# Fitting a minibinder to an AcrR family regulator

A methionine lies at the heart of this site, on a largely nonpolar helical surface with charged residues around its rim. The target is an AcrR family transcriptional regulator from Streptosporangiales, and the design is a 67-residue minibinder.

Target sequence: MARKPDPEVDVRIKRAATTLIFTKGLDFTMDEVAEAASVGRASVFRRYATKRDLLLDALGSAMDAKVAMPDTGSFAGDLRVVVTETMEAWKAMGPAARQMYGEAGRDPGVAEILREAMRSRMARSWEIYDNALARGEVREDADLWLLSDMFVGVVVYRGLLEKELPTVEAVVEALLHGFAPH

Starting binder: MKKEWRKNPEGRKFYDNISIFAKAMRRAGFSDEDIQLSILFGLKIAYNPPPDFLKDVIDDYFEENPR

Backbone model:
């Protein structure tokens, strides 16, 4: 009797990969993912053609998983939700984040994976910017993507040098001043 | 000349966005060192590698706009 596809296998694979990223960083193998997920190797490769595909999906989940797009009625309120959850995700990665950025310095392929994961997460926040524009809460004369990349730079810089990450309040305040119509 | 980026529309737009970012970060209590390094690391996310003239824009902004 043929075994039917099991959606729970997808959840197990992603969870296993996320756990390995947090514990081993980027050194894990697809075989280790299969073992940790209690599935066959073929099941992993059927869902993810390459380790890179799995890494991108797992990184997206680890950095912005389950962030419902907030609609608190204000840009300030929406930012506070997103920044809080983003900072919590970065803290959860801890030493794994430093390993990933170290490998990105040595491997352009790893660098591209990290860049795409960050931009994918930021693209999910675009609705918040659209709503804020409609409410007149943000300036129209700035490159919002460039500004957002520079704000992400704070987290990268401090994380790589093992400095204390900024507070949610400091980040939200800076974002509000940067995007405010003046 | 050190100011050649001013003839480049992309350089001028970048200067304007650095100004927005730096003012916001200064008001939030970040040091100029933090701000400059944040811009540099943000550019590594956006480019690989960033064009050299963008560093000139950063340097010129902070020379022209001291605290």
């Amino acid at each position: 009797m043929a075994r039917k596809p099991d959606p729970e296998v997808d959840v197990r694979i992603k969870r296993a990969a996320t756990t390995l990223i947090f514990t081993k960083g980027l050194d894990f193998t697809m075989d280790e993912v299969a073992e940790a997920a209690s599935v066959g190797r073929a099941s992993v490769f059927r869902r993810y053609a390459t380790k890179r595909d799995l890494l991108l999906d797992a990184l997206g989940s680890a950095m912005d998983a389950k962030v419902a797009m907030p609609d608190t009625g204000s840009f300030a309120g929406d930012l506070r939700v997103v920044v809080t959850e983003t900072m919590e995700a970065w803290k959860a990665m801890g030493p794994a984040a430093r390993q990933m950025y170290g490998e990105a310095g040595r491997d352009p392929g790893v660098a591209e994976i990290l860049r795409e994961a960050m931009r994918s997460r930021m693209a999910r926040s675009w609705e918040i910017y659209d709503n804020a524009l409609a409410r007149g809460e943000v300036r129209e004369d700035a490159d919002l993507w460039l500004l957002s990349d520079m704000f992400v730079g704070v987290v990268v810089y401090r994380g790589l040098l093992e400095k204390e990450l900024p507070t949610v309040e400091a980040v939200v305040e800076a974002l509000l001043h940067g995007f405010a119509p003046h | 000349m050190k100011k050649e980026w001013r003839k480049n529309p992309e350089g001028r737009k970048f200067y304007d966005n650095i100004s927005i970012f730096a003012k916001a970060m200064r008001r939030a209590g970040f040091s100029d060192e933090d701000i400059q390094l944040s811009i540099l690391f943000g550019l590594k996310i956006a480019y690989n590698p960033p064009p050299d003239f963008l560093k000139d824009v950063i340097d010129d902004y902070f020379e022209e706009n001291p605290r």

That methionine is target M150, which the binder meets with F21 from helix 2 and I39 from helix 3. Every structure and every change in binding here is a prediction, and none has been measured. Each step mutates the parent sequence, meaning the best design so far, and is judged against it.

## Step 1: L43I

Binder L43, on helix 3, only grazes target L146. What L43I does, basically, is boost predicted binding, and it enters the parent sequence. The isoleucine finds no lasting partner, although binder I18 now meets target M150. Any benefit is probably indirect.

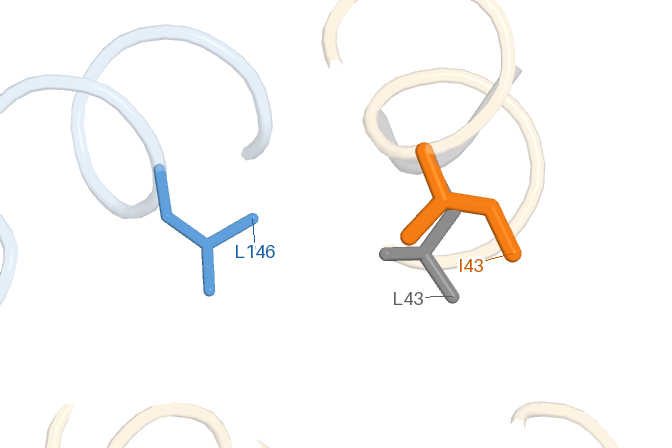
L43I beside target L146, with the old side chain gray, the new one orange and the target residue blue. Here and below, any dashes link polar atoms that lie close in one sampled model; the description keeps to bonds found in a majority of the models.

## Step 2: S19A

Binder S19, on helix 2, has no persistent contact with the target. Predicted affinity increases after S19A, so the mutation is kept. The alanine also stays off the target, but binder K13 gains a salt bridge to target D143 and binder I43 reaches target M150, while binder I18, A24 and I45 give up some packing. Alanine favors helices more than serine does, which may steady helix 2.

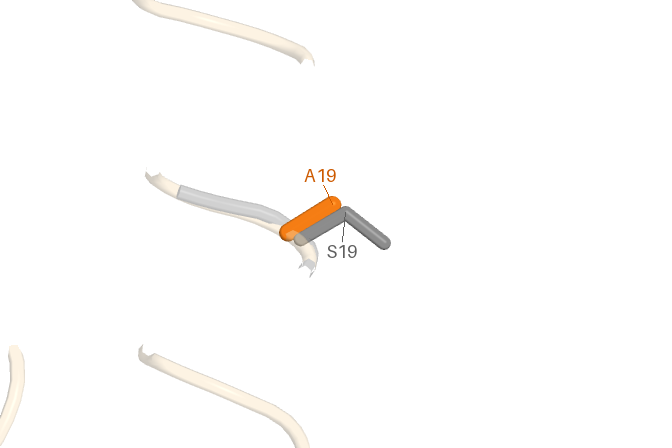
S19A, with no target residue near enough to draw.

## Step 3: N17Y

Binder N17, on helix 2, hydrogen-bonds to the backbone of target D143 and rests against D143 and L146. The computed verdict on N17Y is an impaired binder, and the asparagine stays.

The tyrosine preserves those interactions, adds a hydrogen bond to target R139 and reaches L147. Along the helix, however, contacts are reshuffled, and binder I20 loses target R139. The ring may win its new partners at its neighbors' expense.

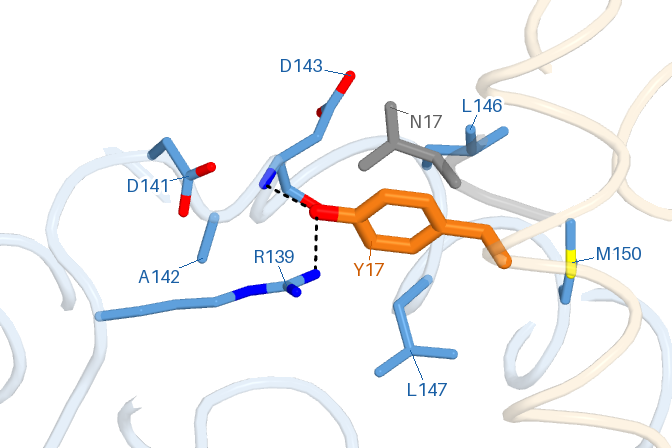
N17Y among target R139, D143, L146 and L147.

## Step 4: I18Y

Binder I18, on helix 2, only brushes target M150 in the parent sequence. It would seem that I18Y leaves predicted affinity far lower, and it is dropped. The tyrosine and binder F14 both settle against M150, while binder I43 loses it and binder D34 loses its hydrogen bond to target Y157. Extra bulk here may alter how both helices sit.

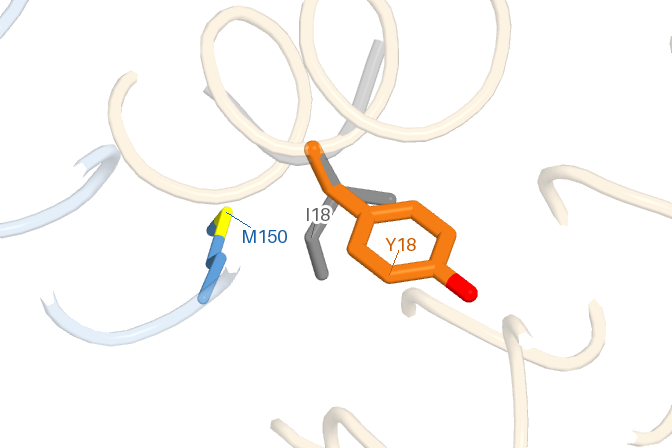
I18Y next to target M150.

## Step 5: S38K

Binder S38, on helix 3, lies against target V154. Modeling suggests that S38K greatly loosens binding, so the parent sequence stands. The variant cannot be placed reliably on the target, leaving no new contacts to read. A long, charged side chain probably has no room where serine sits close to a nonpolar surface.

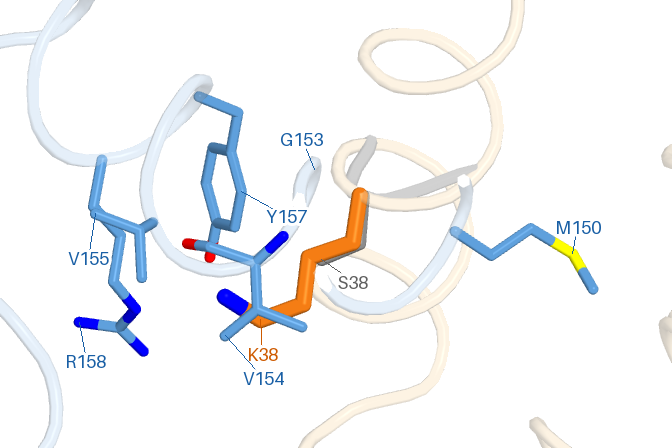
S38K laid onto the parent's pose, near target G153, V154, Y157 and R158.

## Step 6: S38R and F41A

Binder S38 touches target V154, and binder F41, a turn along helix 3, leans on target Y157 and L160. What S38R and F41A do together is sharply reduce predicted binding, and neither is kept. Again no trustworthy pose emerges. Arginine may crowd the interface as lysine seems to, and alanine removes an aromatic contact, but their shares cannot be separated.

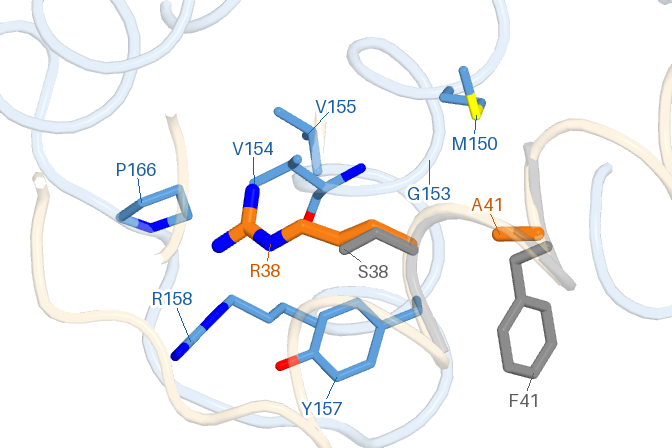
S38R and F41A laid onto the parent's pose, near target V154, Y157 and R158.

## Step 7: M25Y and D34M

Binder M25, on helix 2, covers target F151 and V154. Binder D34, on helix 3, hydrogen-bonds to target Y157 and forms a salt bridge with R158. Predicted affinity falls steeply following M25Y and D34M, and both are discarded.

The model finds no convincing placement. Methionine cannot replace the aspartate's charge pairing, and a rigid tyrosine may fit poorly where a flexible side chain lay. Either could be responsible.

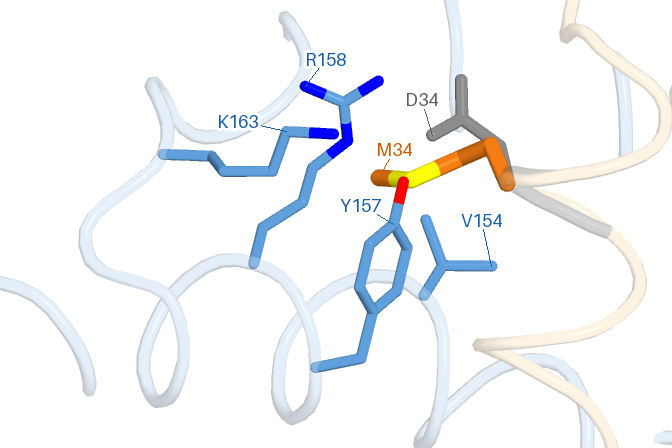
D34M laid onto the parent's pose, with target V154, Y157, R158 and K163.

## Step 8: K44M and N48M

Binder K44, on helix 3, makes no sustained target contact, while N48, in the following loop, touches target R115. For K44M with N48M the computed verdict is an improved binder, and both join the parent sequence.

M44 remains off the target. M48 lies against target Y101, A111 and L114 and makes a backbone hydrogen bond to R115, and binder F41 picks up target L161. Filling that nonpolar patch with M48 is the likelier explanation, though neither mutation is tested alone.

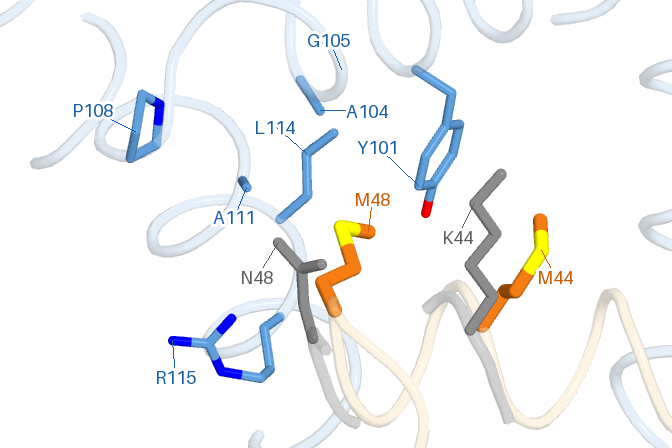
N48M and K44M, with target Y101, A111, L114 and R115.

## Step 9: S38A and M48Q

Binder S38 sits against target V154, and binder M48 occupies the patch around target Y101. It would seem that S38A with M48Q leaves predicted affinity lower, so the pair is set aside. A38 still touches V154, whereas Q48 only skims target A111 and R115. That points to the polar glutamine abandoning the patch, although the alanine could contribute.

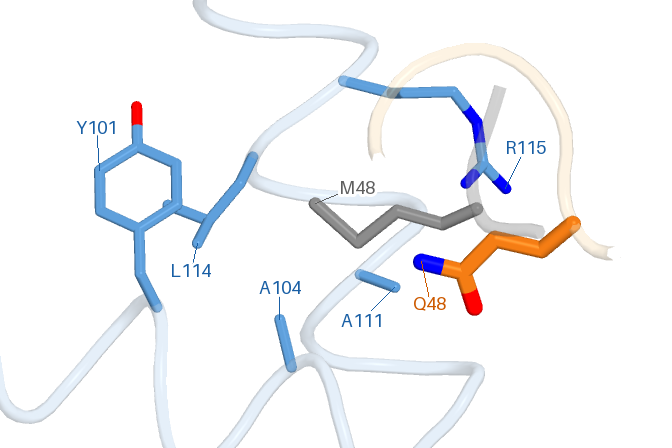
M48Q facing target Y101, A111, L114 and R115.

## Step 10: N17H and A24L

On helix 2, binder N17 holds the backbone of target D143, and binder A24 lies against target H177. Modeling suggests that N17H with A24L loosens binding severely, and the parent sequence is unchanged. No dependable pose is found. Both side chains grow, which might keep the helix from seating, but neither can be singled out.

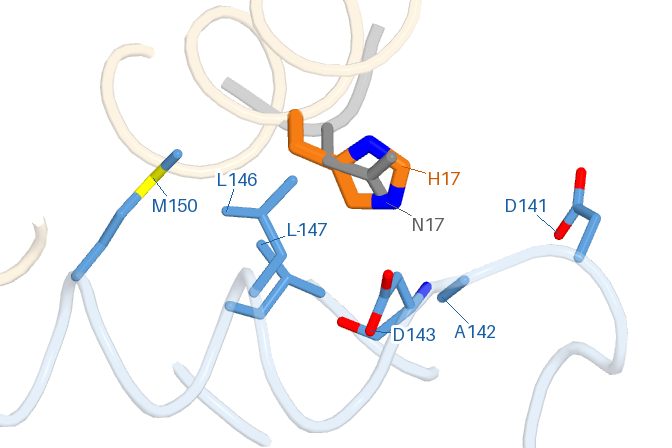
N17H near target A142, D143, L146 and L147.

## Step 11: I18L

Binder I18 still makes only glancing contact with target M150. What I18L does is cut predicted binding heavily, so isoleucine remains.

Leucine touches M150 just as lightly. As with I18Y, binder F14 gains M150 and binder I43 loses it, and here binder M48 also loses target Y101. The residue's own contacts do not explain so large an effect. Perhaps isoleucine's shape matters to the binder's internal packing.

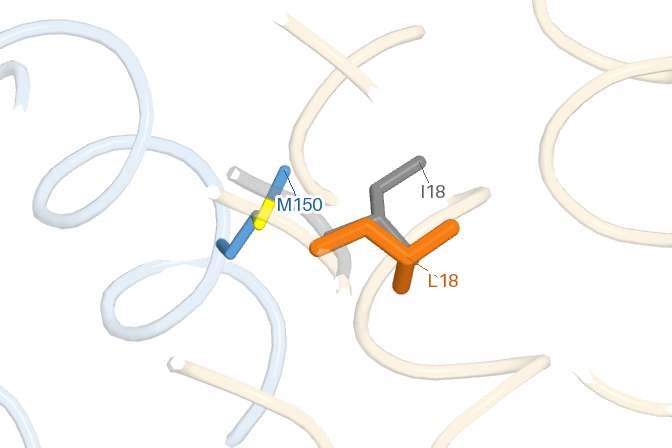
I18L next to target M150.

## Step 12: N17L

Binder N17 contacts target D143 and L146, with its hydrogen bond to the D143 backbone. Predicted affinity decreases following N17L, and it is not retained. Leucine lies against target A142, D143 and L146, but the hydrogen bond is gone. Since tyrosine keeps that bond and also fares worse, the position seems to need both polarity and compactness.

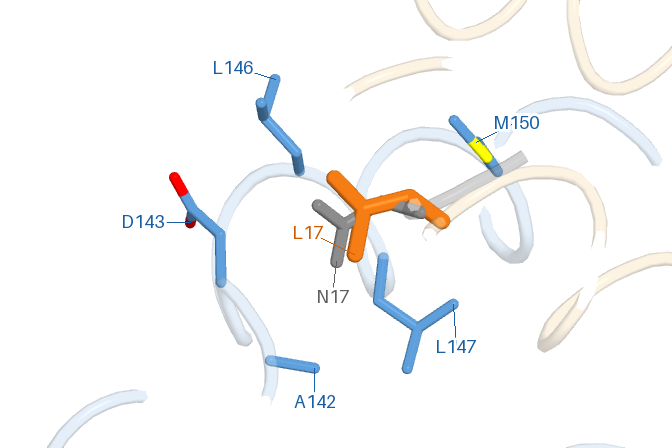
N17L beside target A142, D143 and L146.

## Step 13: I20Q

Binder I20, on helix 2, nestles among target R139, A142, L147 and G178. The computed verdict on I20Q is a weaker binder, and I20 stays. Glutamine hydrogen-bonds to R139 and still touches L147, but lets go of A142 and G178. The new bond apparently does not repay the loss of a snug nonpolar fit.

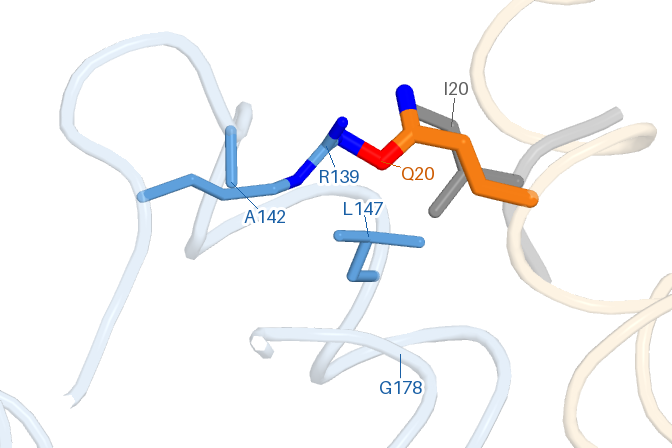
I20Q among target R139, A142, L147 and G178.

## Step 14: I43L

Binder I43 now rests on target M150, and I43L restores the starting residue. It would seem to leave predicted affinity about where it was, so the parent sequence keeps isoleucine. Leucine reaches both target L146 and M150. The advantage seen in step 1 may therefore depend on the surrounding sequence, which has since changed.

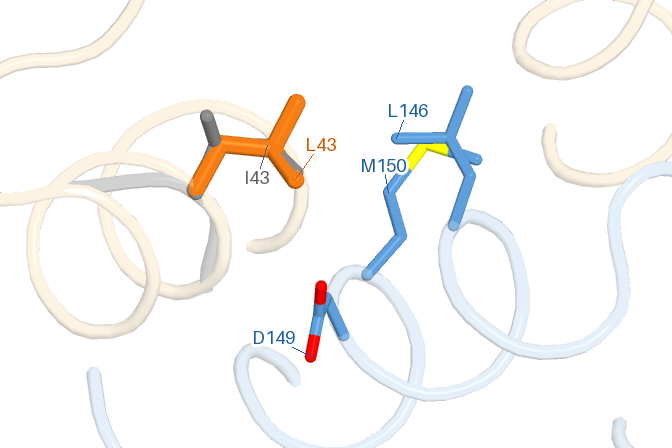
I43L with target L146, D149 and M150.

## Step 15: Y47Q

Binder Y47, at the end of helix 3, lightly touches target R115, L146 and D149. The modeled complex suggests that Y47Q hardly changes binding, and it is not carried forward. Glutamine similarly grazes L146 and D149, so this peripheral position probably contributes little with either side chain.

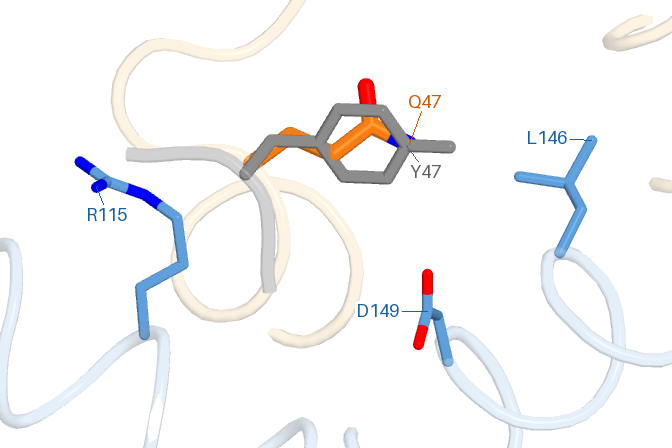
Y47Q near target R115, L146 and D149.

## Step 16: F21H and M48N

Binder F21 sits centrally on target M150, F151 and V154, while binder M48 covers target Y101, A111 and L114. What F21H and M48N do together is greatly reduce predicted binding, and both are rejected.

The histidine shifts to target L147, M150 and L175, the asparagine has no stable partner, and binder K13 loses its salt bridge. Making both nonpolar contact points polar is the likely cost, though its division is unknown.

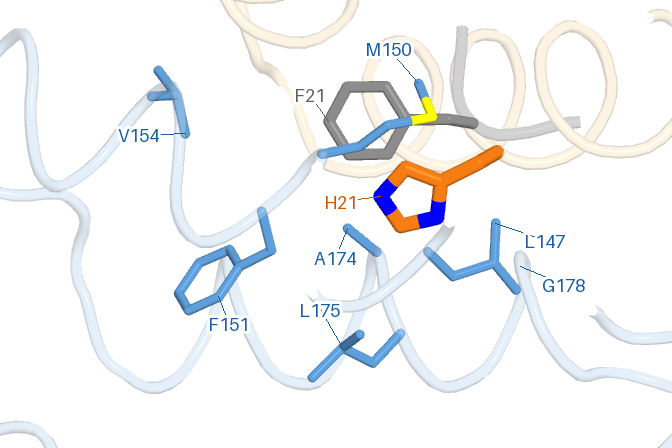
F21H among target L147, M150, F151, V154 and L175.

## Step 17: F21L and D34N

Binder F21 lies on target M150, F151 and V154, and binder D34 engages target Y157 and R158. Predicted affinity drops sharply following F21L and D34N, and the parent sequence stands. The variant has no reliable pose. Losing the ring, the charge or both could explain this, since neither position is ever mutated alone.

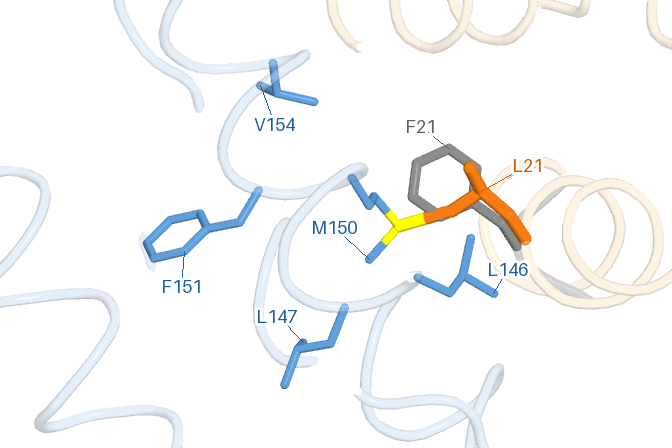
F21L near target M150, F151 and V154.

## The resulting design

The best design is the one from step 8, carrying S19A, L43I, K44M and N48M. It is predicted to bind far better than the starting binder, and its interface is modeled with confidence.

Final binder: MKKEWRKNPEGRKFYDNIAIFAKAMRRAGFSDEDIQLSILFGIMIAYMPPPDFLKDVIDDYFEENPR

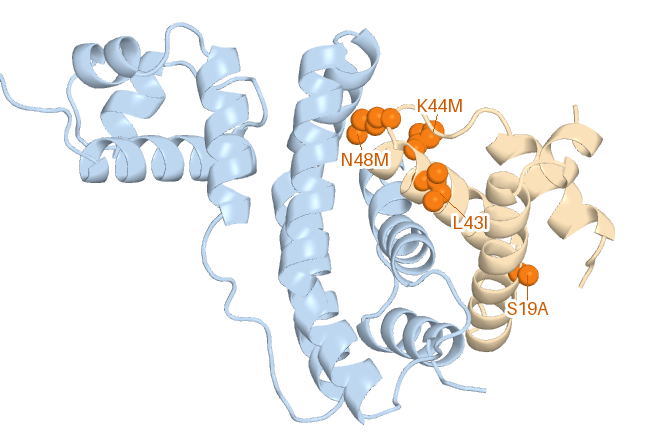
The final complex, with the target pale blue, the binder pale orange and side chains that differ from the start as orange spheres.

## What this target wants

The predictions favor a nonpolar center, with binder F21, M25 and I39 over the surface formed by target M150, F151 and V154. Flanking it, they favor a branched hydrophobe at binder position 20, an aromatic at 41 against target Y157 and L160, and methionine at 48 reaching target Y101, A111 and L114. At the rim, compact binder N17 bonds to the backbone of target D143, while binder K13 and D34 pair with target D143 and R158, respectively. Support for positions 21, 25, 34, 41 and 48 comes from paired mutations, and for 13 and 39 from modeled contacts only.

The predictions also favor keeping binder position 38 small, and possibly 24, and retaining I18 despite its slight contact. Position 43 accepts isoleucine or leucine in the final background, and 47 accepts tyrosine or glutamine. They disfavor long, charged side chains against target V154 and polar replacements for well-seated hydrophobes, even when these add a hydrogen bond.